# Antibody Fv variants against a Bacillales endonuclease III

Target, endonuclease III from Bacillales: MDKYRLIELLNNCTELFHKTNSLYQETVNNPKNPSPIVSVYLSEIYTLSEKAKLFLAMNEELAHYEITSLFNFWNDVYFELKEVIGQRDRNTSWLYSKFENYKRQHEIVERMLKDQIQQLN

Starting Fv (VH and VL): VH: EVQLVQSGAEVKKPGSSVKVSCKASGGSFRRSAISWVRQAPGQGLEWMGVILPYDGITNYAQKFQGRVTITADESTSTAYMELSSLRSEDTAVYYCARGANLYSGLLYWGQGTLVTVSS VL: NFMLTQPHSVSESPGKTVTISCTRSSGNIGLGPVQWYQQRPGSAPTTVIYESKKRLSGVPDRFSGSIDSSSNSASLTISGLKTEDEADYYCQSQDFKTGQFVFGGGTKLTVL

Predicted complex (target, then binder):
Amino acid sequence: MDKYRLIELLNNCTELFHKTNSLYQETVNNPKNPSPIVSVYLSEIYTLSEKAKLFLAMNEELAHYEITSLFNFWNDVYFELKEVIGQRDRNTSWLYSKFENYKRQHEIVERMLKDQIQQLN
Amino acid sequence: EVQLVQSGAEVKKPGSSVKVSCKASGGSFRRSAISWVRQAPGQGLEWMGVILPYDGITNYAQKFQGRVTITADESTSTAYMELSSLRSEDTAVYYCARGANLYSGLLYWGQGTLVTVSS
Amino acid sequence: NFMLTQPHSVSESPGKTVTISCTRSSGNIGLGPVQWYQQRPGSAPTTVIYESKKRLSGVPDRFSGSIDSSSNSASLTISGLKTEDEADYYCQSQDFKTGQFVFGGGTKLTVL
């Protein structure tokens, strides 16, 4: 197991989480009249998610079902963000529920990767 | 309560088409994914495809590409699977199944619809 | 494309523990979460395990799922085996790149 590639995977997941959380907070704070800039941020987190997924596909030895579950929960958040930002659902309760699932899964993956990195020291 | 209720058994001739319905209740139909899975007599489970009812995005199993069409009607919370150019080897029980999204597992299953293809 | 290989049949006595394996032919088992479905004769499948280890609501805790990266496999373990557990069991995973669902061939569990 390559310690450097584990660190890169952790960095990709962490960047995705921080940017997604920032967009989530802005979206839930102004769900009925979102700023036009949120569409730019939506595209940014999509790009980050594709980067993280591609990195894992190119480094399959790092694969773990918890990481794949993280990407699946992120996909749910992304769908609900589009619903609220696109004004197709002004109720944020689904977005809240999906984000809570994603946040919990991120904490699991973060702990797991940090432990694996530490074990290689 | 999440429930999936499918249309009744059908007997079809080779070369024809069949369209099976799957009415969902409970949860949010708009936010779910509906897969179709078939099982020939004495055989295992075979995935046919999935639809996300919200925007009609589908992903079909390669084996059925070109013969299967999966659709959904949000107003009735009903998904449909149509299989064309039927052959005897298409005789099977056809199940719909509901997952949380295109990438999740199948959590709830319909009762199945027997489709028999014979002359 | 990959295949999921399961033993054709397994058997064990009531009260004992059985493990059903599910081996992925190519690519890492960790690239897709693994589900387990139970199908009793004449019935539709029901979901027992999703996301590799999570039990669906109402599934007894004597059912558990696990992943073994070294053998590139998933396992369903049923402890305290009961006669009502006699069924066919299917594993399922998803191709991470294409979204294609792949089922294992199924395992007939007999409770003697």

Numbering is sequential along each chain. The site is mostly helical. VL faces the target from Lys53 to Phe71, including the loop residues Ala63 and His64. VH faces a largely acidic stretch of the target, with Asp76, Glu80, Glu83 and Asp89 alongside Phe79, Arg88 and Trp94.

All structures and outcomes are computed predictions, with nothing measured in a lab. Each design is compared with its parent, the best design so far.

## Design 1: VH D55F

D55F in CDR-H2 is predicted to weaken binding. VH Asp55 has no stable contact with the target, so no lost interaction explains the result. The mutant cannot be placed reliably, leaving the ring's role unknown.

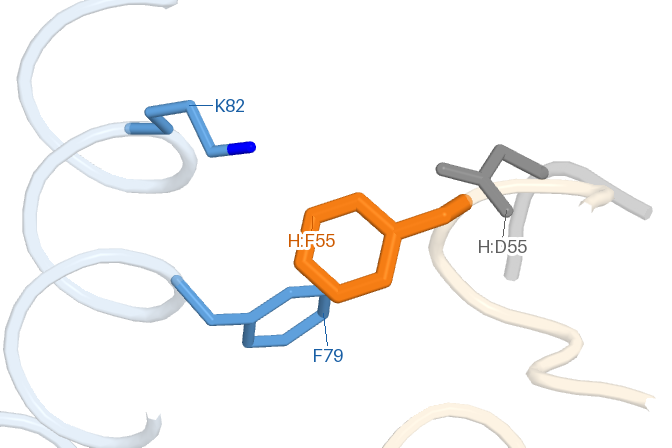
VH D55F overlaid on the parent's pose, with the old side chain gray, the new one orange, and target Phe79 and Lys82 blue. Here and below, any dashes link polar atoms that lie close in one sampled model; some don't hold up in repeat predictions, and the text doesn't count them.

## Design 2: VH Y54F

The predicted effect of Y54F is negative. VH Tyr54, in CDR-H2, lies against target Phe79, Glu83 and Arg88 and hydrogen-bonds to the last two. Phenylalanine keeps the ring but lacks the hydroxyl, so lost polar contacts may matter in this parent, though the mutant's geometry is uncertain.

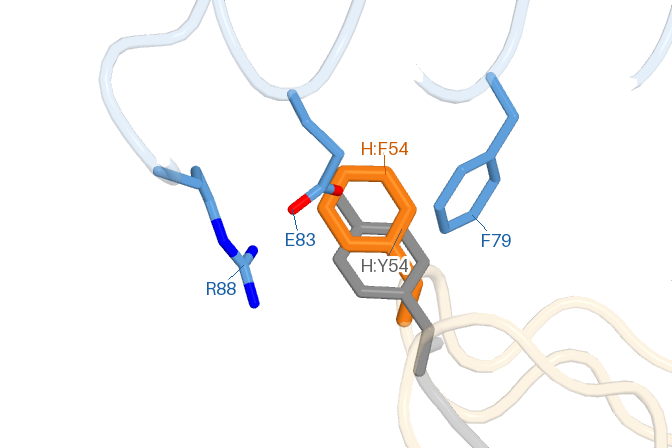
VH Y54F with target Phe79, Glu83 and Arg88.

## Design 3: VH R31E + VL L31H

R31E + L31H gives a predicted loss. VH Arg31, in CDR-H1, forms salt bridges with target Glu80 and Asp89 and rests on Trp94. VL Leu31, in CDR-L1, touches target Glu60 and Ala63, and its backbone bonds to Thr68. Glutamate would plausibly repel the acidic pair, but no dependable complex emerges, and the histidine may also contribute.

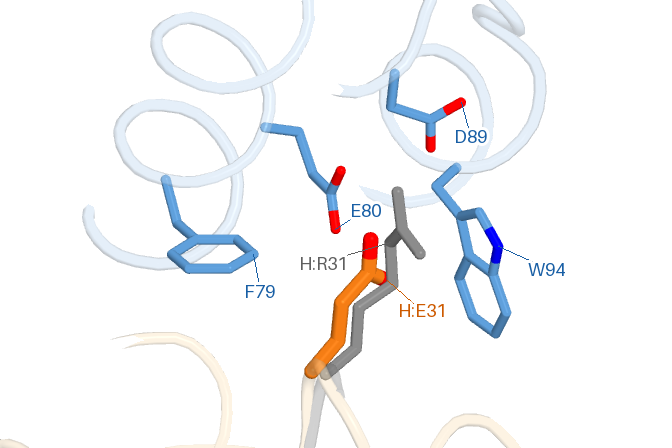
VH R31E overlaid on the parent's pose, with target Phe79, Glu80, Asp89 and Trp94.

## Design 4: VL G30A + G32T

The G30A + G32T design is expected to be a weaker binder. In CDR-L1, the Gly30 backbone hydrogen-bonds to target Thr68, which VL Gly32 only grazes. Replacing both glycines could restrict or crowd the loop, although the new contacts are unresolved.

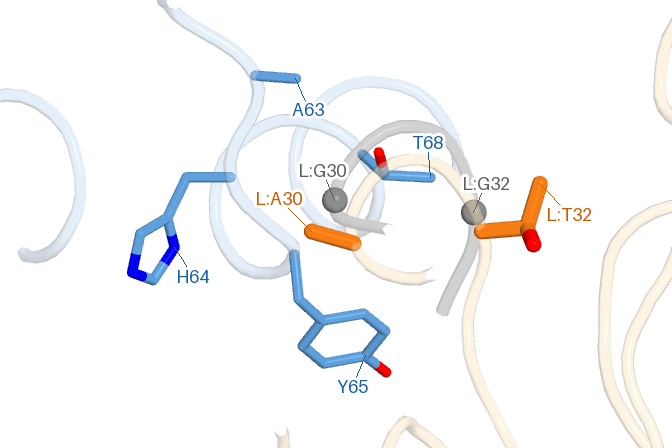
VL G30A + G32T with target Ala63, His64, Tyr65 and Thr68.

## Design 5: VH Y54Q + VL F96W

Together, Y54Q and F96W are predicted to weaken binding. Glutamine removes the VH ring that meets target Phe79, Glu83 and Arg88. Tryptophan enlarges VL Phe96, which sits in CDR-L3 against target Lys53, Ala57 and Phe71. The binding mode is uncertain, and this pair alone cannot separate the two effects.

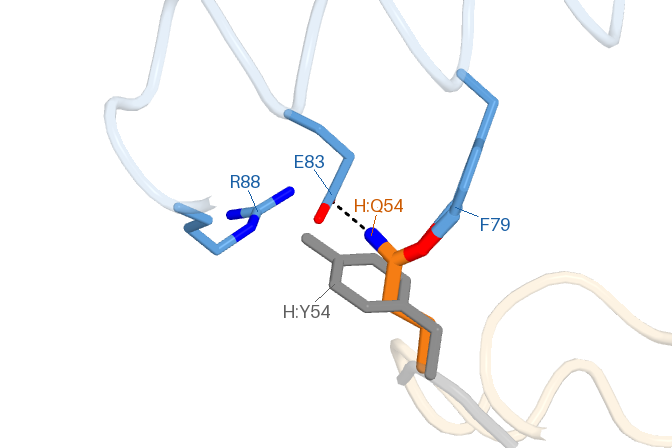
VH Y54Q with target Phe79, Glu83 and Arg88.

## Design 6: VH S28Y + VL L31K

For S28Y + L31K, the predicted effect is negative. VH Ser28, in CDR-H1, touches target Trp94, where tyrosine may be too bulky. Lysine at VL 31 could in principle pair with target Glu60, but gives up leucine's branched, nonpolar surface. Neither idea can be checked without a trustworthy structure.

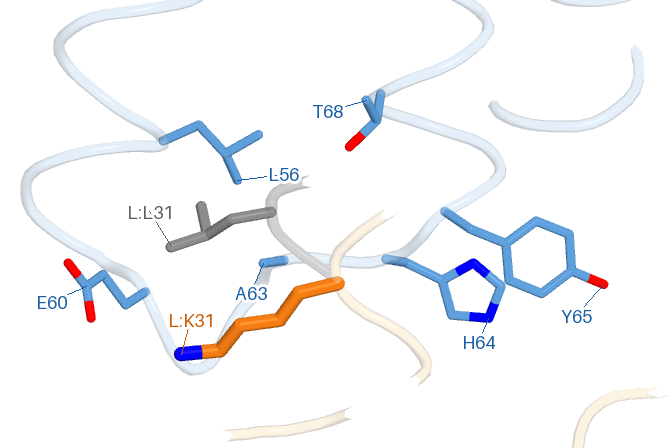
VL L31K with target Leu56, Glu60, Ala63, His64, Tyr65 and Thr68.

## Design 7: VL N28E + F96E

N28E + F96E brings a predicted loss. VL Asn28, in CDR-L1, hydrogen-bonds to the backbone of target Glu60. Glutamate lacks the amide donor and would put like charges together, while at VL 96 it replaces an aromatic contact with a charge. Either could hurt, and the mutant's placement is unclear.

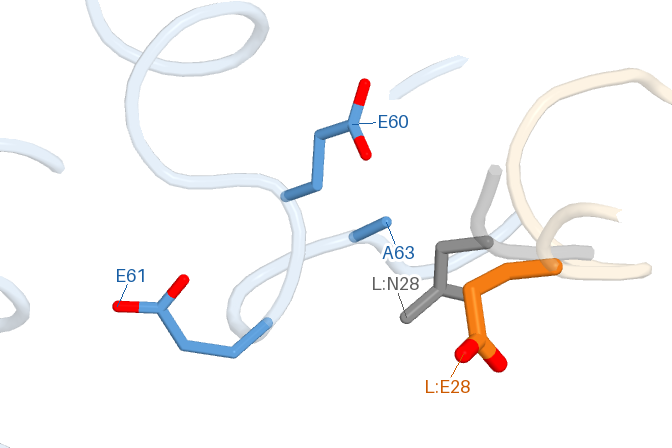
VL N28E with target Glu60, Glu61 and Ala63.

## Design 8: VL K53E

K53E in CDR-L2 is predicted to weaken binding. VL Lys53 lies along target Tyr65 and hydrogen-bonds to it. The reversed charge may disturb that contact or repel nearby target Glu66, but the modelled complex is too uncertain to tell.

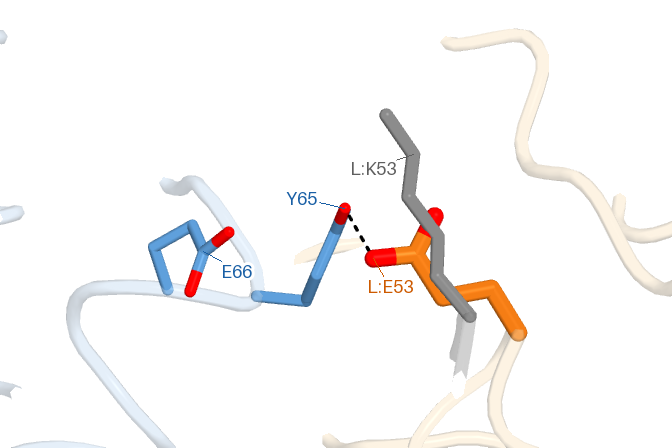
VL K53E with target Tyr65 and Glu66.

## Design 9: VH N101S + VL G30R

With N101S + G30R, the Fv is expected to be a weaker binder. VH Asn101, in CDR-H3, hydrogen-bonds to target Asp76, which the shorter serine may not reach. Arginine adds bulk and charge where the VL backbone meets target Thr68. No reliable arrangement shows which matters more.

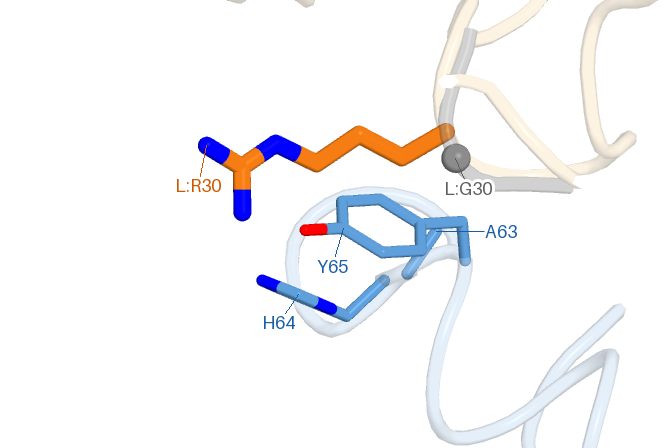
VL G30R with target Ala63, His64 and Tyr65.

## Design 10: VL F96W

The predicted effect of F96W alone is neutral, and the starting Fv remains the parent. VL Trp96 keeps the contact with target Ala57 but loses Lys53 and Phe71. Elsewhere, VH Tyr103 gains a backbone hydrogen bond to target Asn72, while VH Tyr54 loses its bonds to target Glu83 and Arg88. This tolerance suggests that the loss in design 5 comes from Y54Q or from the combination.

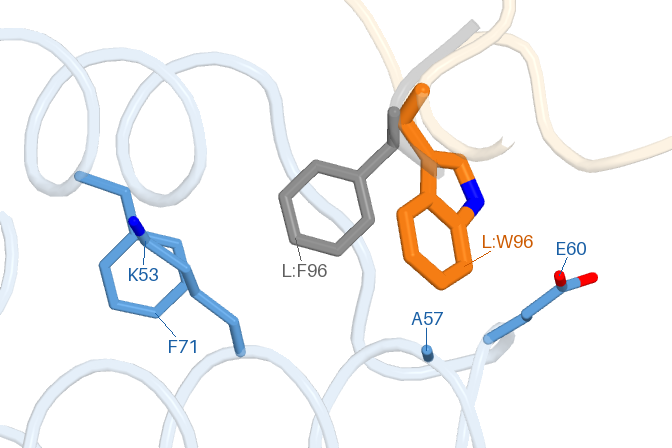
VL F96W with target Lys53, Ala57, Glu60 and Phe71.

## Design 11: VL G30N + S52V

G30N + S52V is predicted to strengthen binding and becomes the parent. VL Asn30 keeps the backbone bond to target Thr68 and adds packing against Ala63 and His64. In CDR-L2, Val52 touches target Tyr65 as serine does, but offers the ring a more hydrophobic surface. Either mutation, or both, may be responsible.

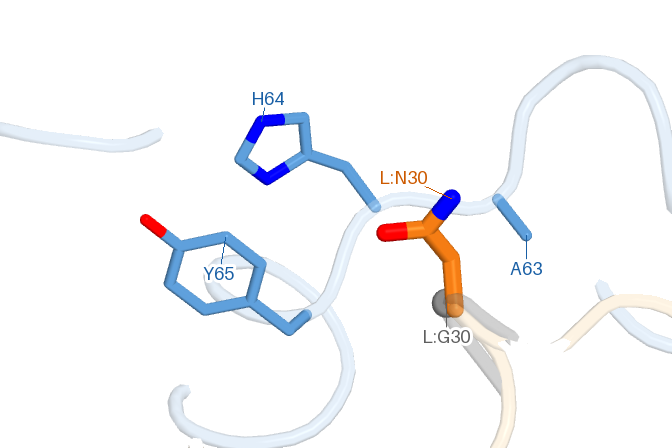
VL G30N with target Ala63, His64 and Tyr65.

## Design 12: VL K97L

K97L in CDR-L3 gives a predicted gain and is carried forward. Both side chains rest on target Ala57, so the contacts alone do not explain it. Leucine probably suits that methyl group better, and it avoids the cost of partly burying a charge.

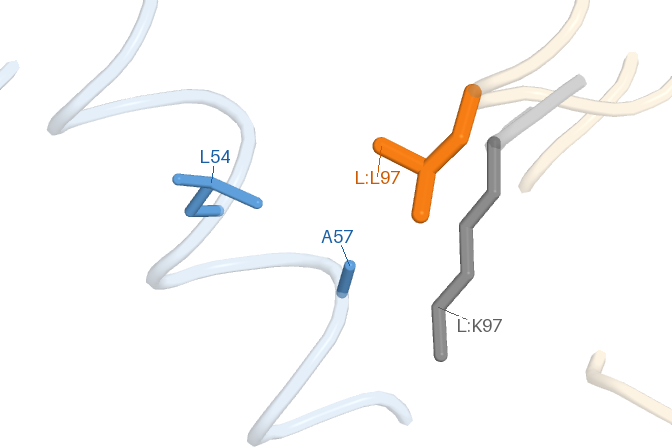
VL K97L with target Leu54 and Ala57.

## Design 13: VL N30G + V52T

The predicted effect of N30G + V52T is negative, so the parent stands. VL Gly30 only brushes target Ala63, His64, Tyr65 and Thr68, losing asparagine's packing and the backbone bond. VL Thr52 still meets target Tyr65. The contacts point toward position 30, although threonine's polarity could also contribute.

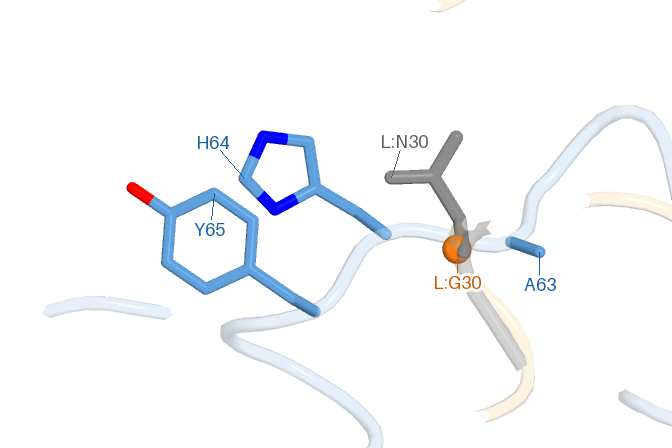
VL N30G with target Ala63, His64 and Tyr65.

## Design 14: VH D55F + VL N30Q

The D55F + N30Q design is expected to be a stronger binder and replaces the parent. Unlike aspartate, VH Phe55 settles against target Phe79 and Glu83. VH Ile57 also reaches Phe79, while VH Tyr54 leaves it.

VL Gln30 retains target Ala63 and His64 and trades the Thr68 bond for hydrogen bonds to the Tyr65 backbone. VL Lys53 loses its hold on that tyrosine. Since D55F alone is a predicted loss in design 1, its effect seems to depend on the VL mutations, or else N30Q outweighs its cost.

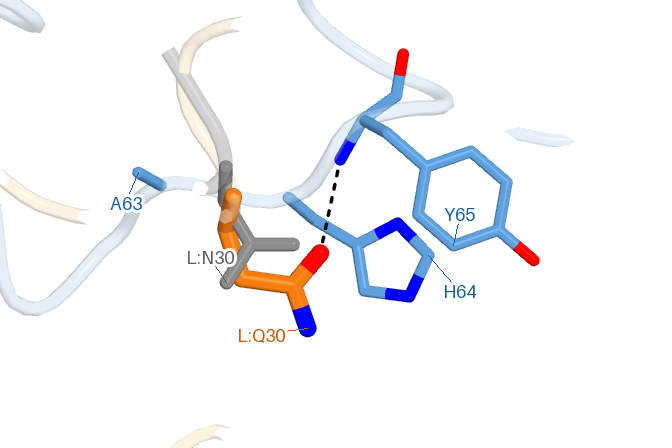
VL N30Q with target Ala63, His64 and Tyr65.

## Design 15: VH Y54M

Y54M is predicted to strengthen binding and is kept. VH Met54 gives up tyrosine's hydrogen bond to target Glu83 but still lies against it, and its backbone bonds to target Arg88. VH Phe55 now reaches Arg88 too, VH Arg30 regains a salt bridge with target Glu83, and the VH Tyr103 backbone bonds to target Asn72.

With VH Phe55 covering target Phe79, a flexible side chain may fit better than a second ring. Y54F and Y54Q are tested only beside VH Asp55, where tyrosine may matter more.

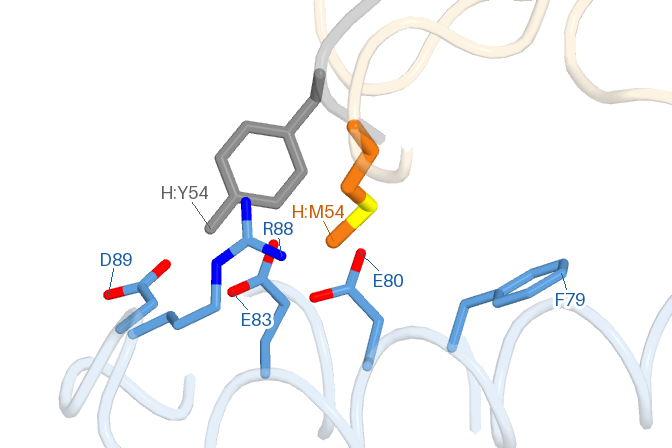
VH Y54M with target Phe79, Glu80, Glu83, Arg88 and Asp89.

## The final Fv

Design 15 is the best overall, carrying VH Y54M + D55F and VL G30Q + S52V + K97L. Its interface is modelled with confidence, and it is expected to be a far stronger binder than the start.

Final sequence: VH: EVQLVQSGAEVKKPGSSVKVSCKASGGSFRRSAISWVRQAPGQGLEWMGVILPMFGITNYAQKFQGRVTITADESTSTAYMELSSLRSEDTAVYYCARGANLYSGLLYWGQGTLVTVSS VL: NFMLTQPHSVSESPGKTVTISCTRSSGNIQLGPVQWYQQRPGSAPTTVIYEVKKRLSGVPDRFSGSIDSSSNSASLTISGLKTEDEADYYCQSQDFLTGQFVFGGGTKLTVL

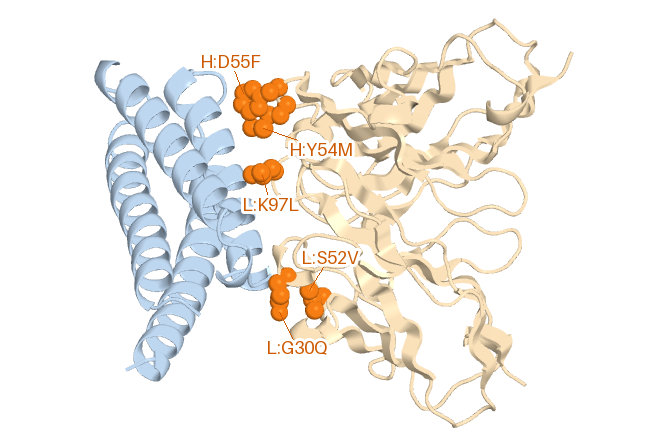
The whole final complex, with the target pale blue, the Fv pale orange and side chains that differ from the start as orange spheres.

## What this target wants

On the VH side, the predictions favor arginines at 30 and 31 facing target Glu83, Glu80 and Asp89, and an amide at 101 for target Asp76. Around target Phe79 they favor a hydrophobic cluster of VH Leu52, Phe55 and Ile57, with flexible Met54 alongside. Phe55 appears in a predicted gain only together with the VL mutations.

On the VL side, they favor a neutral amide at 30 against target Ala63 to Tyr65 and valine at 52 on that tyrosine, though neither is tested alone. VL Asn28 bonds to the target Glu60 backbone. Nonpolar VL Leu31, Phe96 and Leu97 cover the helix around target Leu56 and Ala57, and tryptophan is tolerated at 96.

The predictions disfavor glutamate at VL 53 and, on the weaker evidence of paired mutations, at VH 31, VL 28 and VL 96. Paired mutations also argue against long basic side chains at VL 30 and 31, and against replacing VL Gly30 and Gly32 together.